Student: The target is a carrier domain-containing protein from Paenibacillus, with this sequence: MMDSKIFEIIKDVVNSYLLELDQVVVIESEVIYGNNKIEYALSSDEYMASISILQNLTYDFFVLDIESETAIVSKTEQFKEIDELFCDLKVDIASFANFKK

The starting nanobody, numbered sequentially like the target, is: QVQLQESGGGLVQTGGSLRLSCKASGRTSGVFKMAWSRQAPGKQREFVASILLVSGRTYYSGSVKGRFTVSRDNAKETVYLQMNDLKPEDSAVYYCAADTPRALGGSSEEGYYWGRGTQVTVSS

A model of the two together, with the target as the first chain:
């Protein structure tokens, strides 16, 4: 499997999941670190999410209150299959979009 | 490496206005948030205002809300702090800060950059 292609697939998947949301979620940052990982900063009205996906399918998901910079969610998982990661990613993006104060 | 350069500080009378600028340079492609904080002598540094560079969303401390406005230029290289109706208690060194994804992804102190600050003094 070509390494650069996995990050393009992830970009398409993230965009697809964001388009499904009723709430406005913005990609504040999308950074690819060589062939090693892709990182996101996503924003909603009150919260930021940080998503990190490594080539070995290590998945980090953090949610922060923007004003206080206090962590609300901190999750790290490693998956064997990309489709398993995408299932968690979809749930986590949807959950993030629905956080309210 | 991100470098931040503040400008626009100075001496102003109560009720006056100042506009601070902060220019980001270096490896800025990952910077997603810029913020202003301030520190008066003998006090802890406090949050003033921030802006998310893509969405343009802004956040303010209660003490400055309605009087201060944070904004960005079209290139997202410079952020501004417009300070109106200034009060003696606004006197402080004002610092600019910038966040990159590394600041979010494991440690709030890594990937977080600060400028050297600019002095604002409000006389009565």
């Amino acid at each position: 499997m070509m390494d650069s292609k996995i990050f393009e697939i992830i970009k398409d998947v993230v965009n697809s999941y964001l388009l499904e949301l009723d709430q406005v979620v913005v990609i504040e940052s999308e950074v690819i670190y060589g062939n090693n990982k892709i990182e996101y900063a996503l924003s909603s009205d009150e919260y930021m999410a940080s998503i990190s996906i490594l080539q070995n399918l290590t998945y980090d998901f953090f949610v922060l209150d923007i004003e206080s910079e206090t962590a609300i969610v901190s999750k790290t998982e490693q998956f064997k299959e990309i489709d398993e990661l995408f299932c968690d990613l979809k749930v986590d993006i949807a959950s993030f979009a629905n956080f309210k104060k | 490496q991100v470098q931040l350069q503040e400008s626009g500080g100075g001496l102003v009378q109560t009720g006056g206005s100042l506009r601070l600028s902060c220019k980001a340079s270096g490896r800025t492609s990952g910077v997603f948030k810029m913020a202003w904080s301030r520190q008066a002598p003998g006090k802890q540094r406090e949050f003033v205002a921030s802006i998310l560079l893509v969405s343009g969303r802004t956040y303010y401390s209660g003490s400055v809300k309605g009087r201060f406005t944070v904004s960005r230029d079209n290139a997202k290289e410079t952020v501004y702090l417009q300070m109106n109706d200034l009060k003696p208690e606004d006197s402080a060194v004002y610092y600019c800060a910038a966040d990159t994804p590394r600041a979010l992804g494991g440690s709030s102190e890594e990937g977080y950059y600060w400028g050297r600050g600019t002095q604002v003094t409000v006389s009565s």

Tutor: All structures and outcomes here are computed predictions, untested by experiment.

Student: Would you expect Leu52Thr, in CDR2, to help this binder engage the target?

Tutor: Yes, it is predicted to help. The starting design has no reliable pose, whereas this mutant settles into one, with Thr52 hydrogen-bonding to target Glu28 and resting against that residue and Met48. Threonine offers the carboxylate a hydroxyl that leucine lacks, which may explain the gain. This becomes the reference, our best design so far.

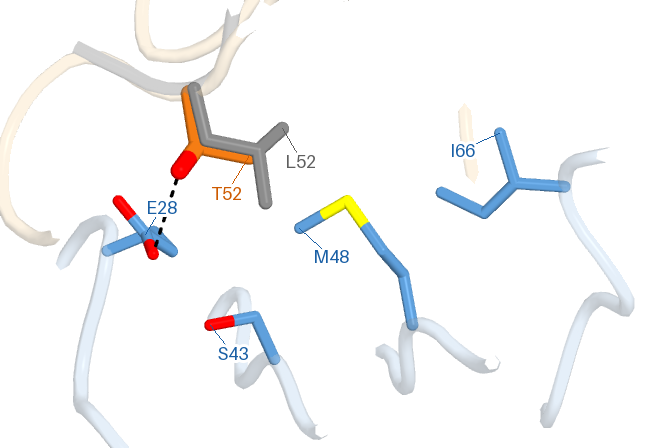
Leu52Thr near target Glu28 and Met48, with the old side chain gray, the new one orange and target residues blue. Each close-up shows one of several predicted models, with close polar atoms joined by dashes; only those that persist from model to model count as bonds in the text.

Student: Does Thr52His reduce binding?

Tutor: Yes, predicted binding falls sharply, and the pose becomes uncertain. Histidine can donate a hydrogen bond, but its ring is probably too bulky for threonine's place between target Glu28 and Met48.

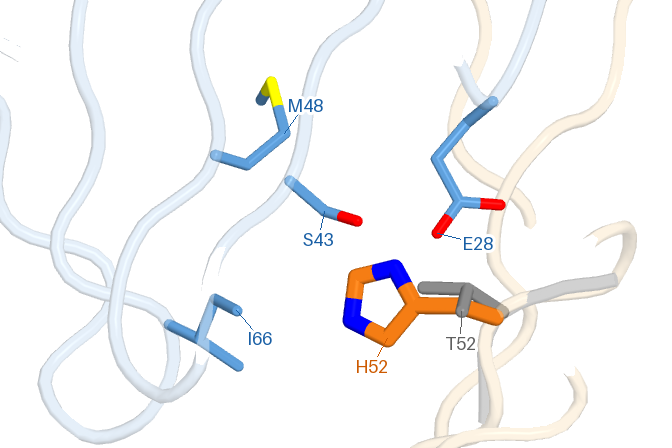
Thr52His with target Glu28, Ser43, Met48 and Ile66.

Student: Should the Tyr59His mutant bind worse than the reference?

Tutor: Yes, it is expected to be worse. Tyr59, in CDR2, hydrogen-bonds to the backbone of target Ser44 and lies against Glu46 and Ile66. With histidine, no dependable pose emerges. The shorter ring may be unable to span those contacts.

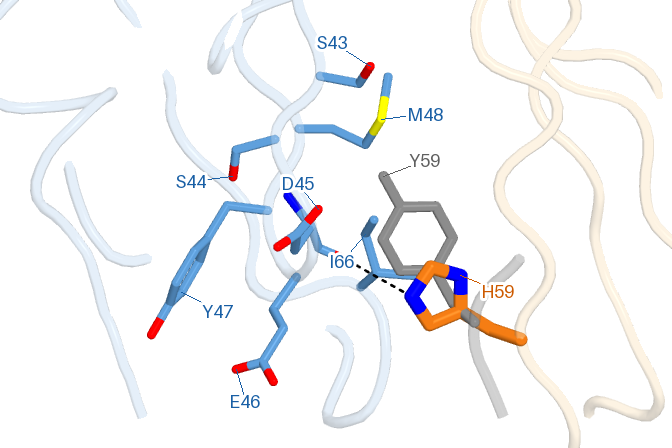
Tyr59His beside target Ser44, Glu46 and Ile66.

Student: Would Ser50Tyr make a stronger or a weaker candidate?

Tutor: Weaker, the predictions suggest. Ser50, in CDR2, only grazes target Ile66, yet tyrosine leaves the binder without a settled pose. There may be too little room for a large ring.

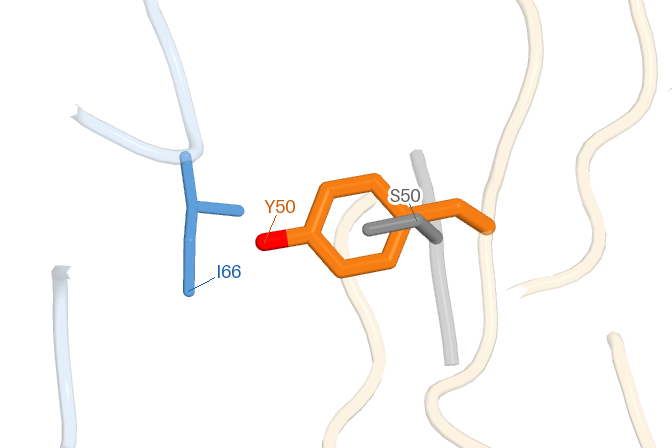
Ser50Tyr beside target Ile66.

Student: Is the Thr52Arg mutant a poorer binder than the reference?

Tutor: Yes, it is modelled as far poorer, with no trustworthy pose. Arginine could in principle pair with target Glu28, but its long chain seems a bad substitute for threonine's compact hydrogen bond. Opposite charge alone is not enough.

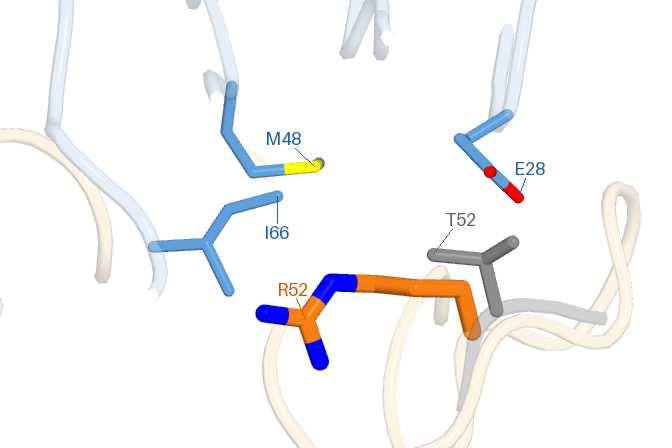
Thr52Arg with target Glu28, Met48 and Ile66.

Student: Does Arg57Val make the binder bind better?

Tutor: No, predicted binding is much worse. Arg57, in CDR2, forms a salt bridge with target Asp45, hydrogen-bonds to the Val24 backbone and to both backbone and side chain of Ser43, and lies against Ser43 and Ser44. Valine's side chain has neither charge nor hydrogen-bond donors, and the mutant has no clear pose.

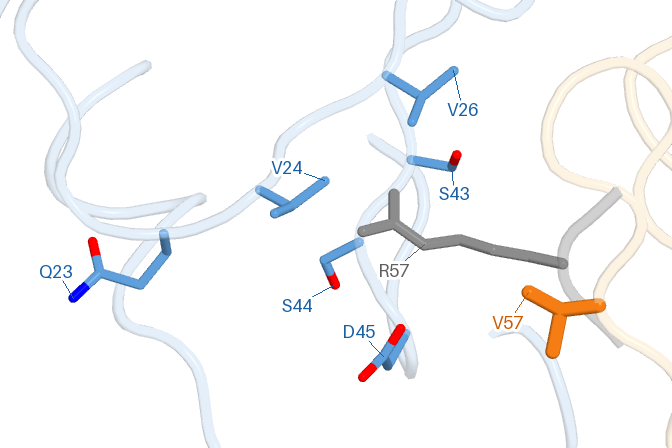
Arg57Val near target Val24, Ser43, Ser44 and Asp45.

Student: Would you expect Tyr59Gln to help engagement?

Tutor: No, it should hinder it, according to the prediction, and the pose is again unresolved. Glutamine can hydrogen-bond, but lacks the broad ring that tyrosine sets against target Glu46 and Ile66. Taken with histidine, this suggests that both reach and surface matter.

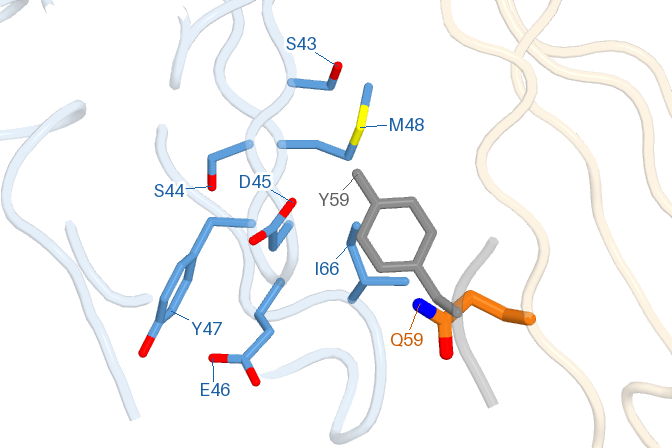
Tyr59Gln beside target Ser44, Glu46 and Ile66.

Student: Does Arg57His reduce binding?

Tutor: Yes, computed binding drops. His57 touches target Asp45, but arginine's salt bridge and hydrogen bonds are gone, probably because histidine is shorter and mostly neutral. Binder Tyr59 gains a hydrogen bond to the Asp45 backbone, while binder Lys33 leaves target Met48 and binder Phe47 leaves Ile66 and Glu67.

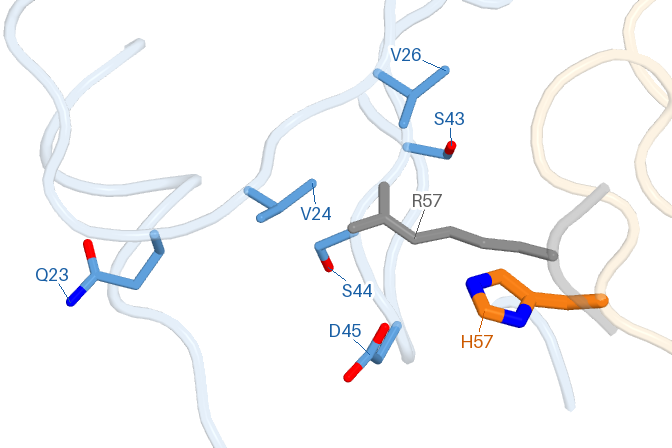
Arg57His near target Val24, Ser43, Ser44 and Asp45.

Student: Should the Gly105Lys mutant, changed in CDR3, bind worse than the reference?

Tutor: No, it is predicted to bind better. Gly105 hardly meets target Phe62, whereas lysine lies against that ring and forms a salt bridge with Asp60. Its hydrocarbon stem and charged tip seem well matched to this pair. Binder Tyr59 also picks up target Met48 and binder Leu104 picks up Ala49, though Thr52 loses contact with Met48. The new reference carries Leu52Thr and Gly105Lys.

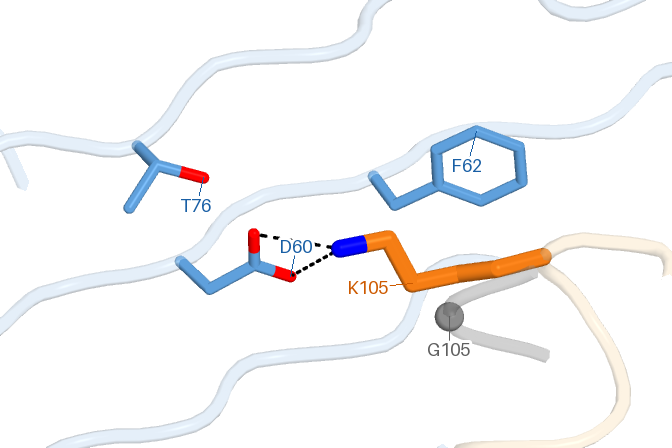
Gly105Lys with target Asp60, Phe62 and Thr76.

Student: On this reference, would Ser50Tyr be a stronger or a weaker candidate?

Tutor: Weaker, by the prediction. Serine skims target Met48 and Ile66, and tyrosine does pack against Met48. However, binder Phe47 loses target Ile66, and binder Arg57 loses its hydrogen bonds to the backbones of Val24 and Ser43. The ring seems to gain one contact by disturbing others.

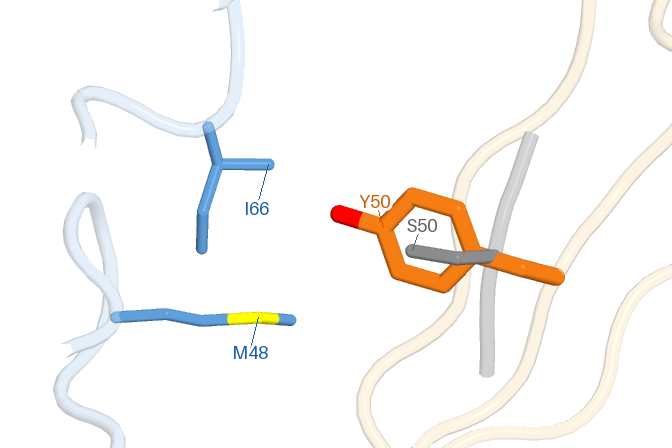
Ser50Tyr beside target Met48 and Ile66.

Student: Is the Arg102Asn mutant a poorer binder than the reference?

Tutor: Yes, it is expected to be poorer. In CDR3, Arg102 only brushes target Glu39, and asparagine brushes Lys37 and Glu39. Binder Thr52 regains target Met48, while binder Leu104 loses Phe62. These small shifts do not clearly explain the result, though losing a positive charge near an acidic surface may contribute.

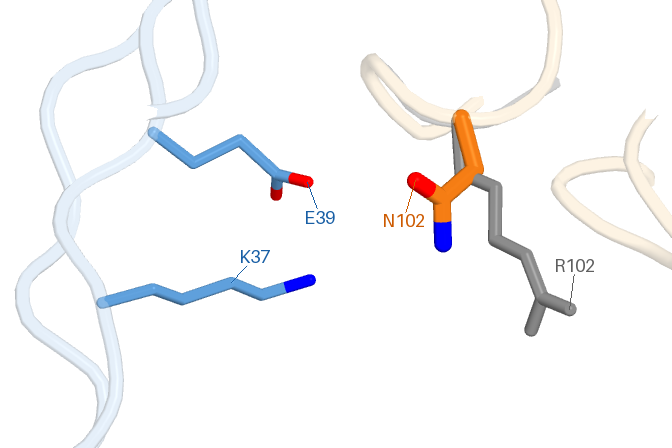
Arg102Asn near target Lys37 and Glu39.

Student: Does Leu104His improve binding?

Tutor: No, modelled binding is far worse. Leu104, in CDR3, nestles against target Met48, Ala49, Ser50 and Phe62. Histidine keeps Met48 and Phe62 and reaches Leu64, but gives up the other two. Contacts shift elsewhere too: new hydrogen bonds form to target Glu28 and Glu67, but binder Lys33 and Tyr59 leave Met48, and binder Lys65 loses its salt bridge with Glu67. A polar ring probably suits this largely hydrophobic patch poorly.

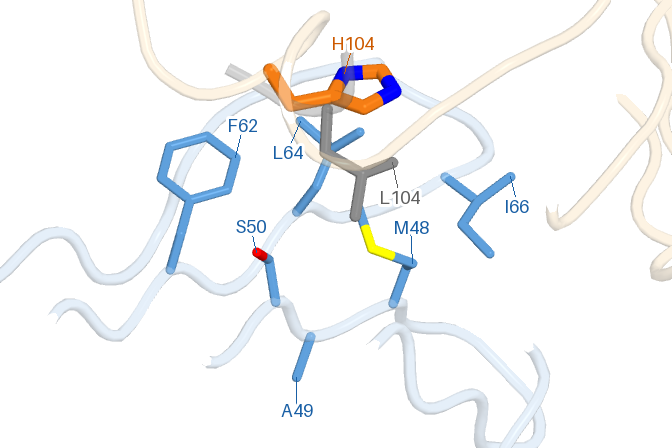
Leu104His among target Met48, Ala49, Ser50, Phe62 and Leu64.

Student: Would you expect Arg57Lys to help engagement?

Tutor: No, it is predicted to hinder it greatly. Lysine keeps the charge but merely rests against target Ser44, with no salt bridge to Asp45 and no hydrogen bonds to Val24 or Ser43. The site appears to need arginine's flat guanidinium group, which can donate several hydrogen bonds at once.

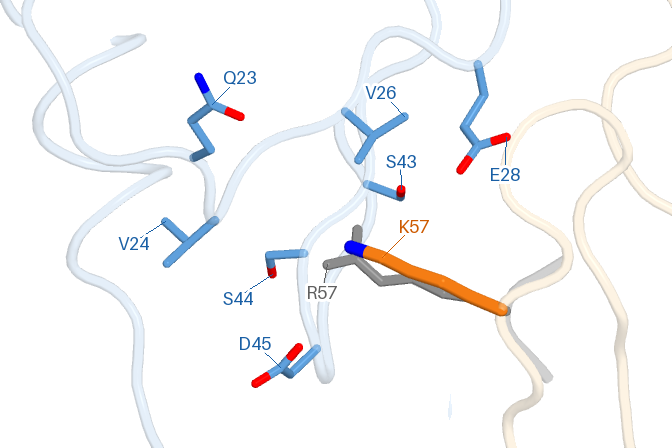
Arg57Lys near target Val24, Ser43, Ser44 and Asp45.

Student: Does Arg57Asn reduce binding?

Tutor: Yes, predicted binding falls steeply. Asparagine is polar but short and neutral, and of arginine's contacts only a glancing one with target Ser44 survives. Binder Lys33 also loses target Met48, binder Phe47 loses Ile66, and Thr52 loses its hydrogen bond to Glu28. Arg57 may therefore help hold the wider interface in place.

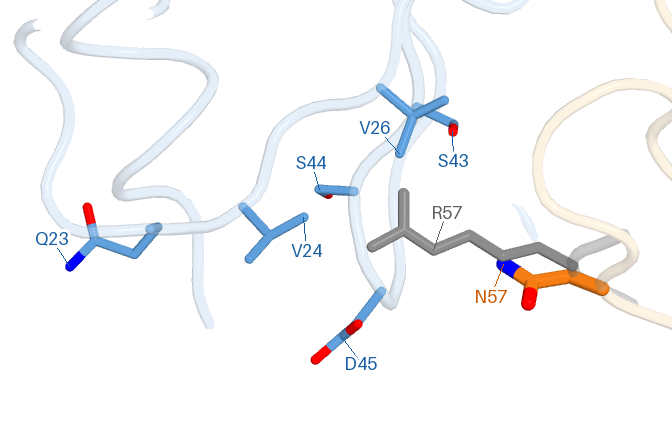
Arg57Asn near target Val24, Ser43, Ser44 and Asp45.

Student: Should the Ser50Ala mutant bind worse than the reference?

Tutor: No, it is expected to bind better. Serine has only fleeting contact with target Met48 and Ile66, and alanine has no lasting target contact, so the contacts do not explain the gain. Perhaps removing a hydroxyl near hydrophobic residues helps. Ser50Ala joins the reference.

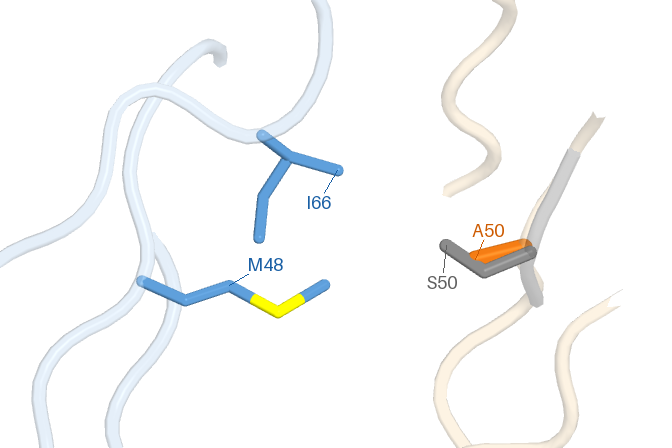
Ser50Ala beside target Met48 and Ile66.

Student: Would Thr52Leu now make a stronger or a weaker candidate?

Tutor: Much weaker, the predictions indicate. Leucine packs against target Glu28 and Met48 but cannot make threonine's hydrogen bond to Glu28. There are gains elsewhere, including a salt bridge from binder Arg45 to target Glu69. Against that, binder Lys33 and Tyr59 lose Met48, and the backbone of binder Tyr60 loses its hydrogen bond to Glu67. Extra packing apparently cannot replace a small, well-placed hydroxyl, so Thr52 stays.

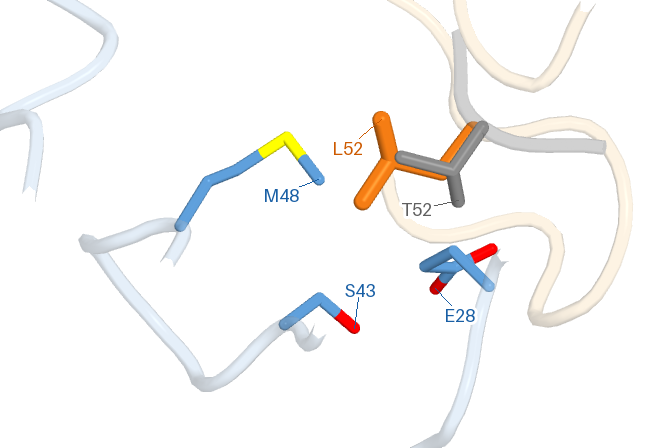
Thr52Leu with target Glu28, Ser43 and Met48.

Student: Which design comes out best overall?

Tutor: The one carrying Ser50Ala, Leu52Thr and Gly105Lys. It is predicted to bind far better than the starting design, with a confidently modelled interface. Its sequence is: QVQLQESGGGLVQTGGSLRLSCKASGRTSGVFKMAWSRQAPGKQREFVAAITLVSGRTYYSGSVKGRFTVSRDNAKETVYLQMNDLKPEDSAVYYCAADTPRALKGSSEEGYYWGRGTQVTVSS

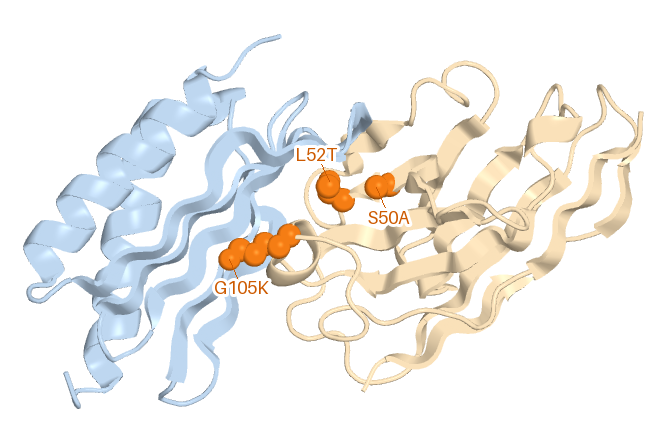
The final complex, with the target pale blue, the binder pale orange and the side chains that differ from the start as orange spheres.

Student: What does this target want from a binder?

Tutor: The predictions favor a CDR2 rich in precise hydrogen bonds. Binder position 52 does best with threonine, which bonds to target Glu28 alongside the backbones of binder residues 53 to 55. Position 57 needs arginine for target Val24, Ser43 and Asp45, and even lysine falls far short. Position 59 favors tyrosine, bonding to the target's Ser44 backbone while covering Met48 and Ile66.

In CDR3, they favor hydrophobic leucine at 104 against target Met48 and Phe62, lysine at 105 for Asp60 and Phe62 and, for less clear reasons, arginine at 102. Binder Phe32, Lys33, Phe47, Tyr60, Lys65 and Pro101 add contacts, though no substitution tests them.

Binder position 50 seems best kept small and nonpolar. The predictions argue against bulk at 50 or 52, shorter side chains at 57 or 59, and a polar ring at 104.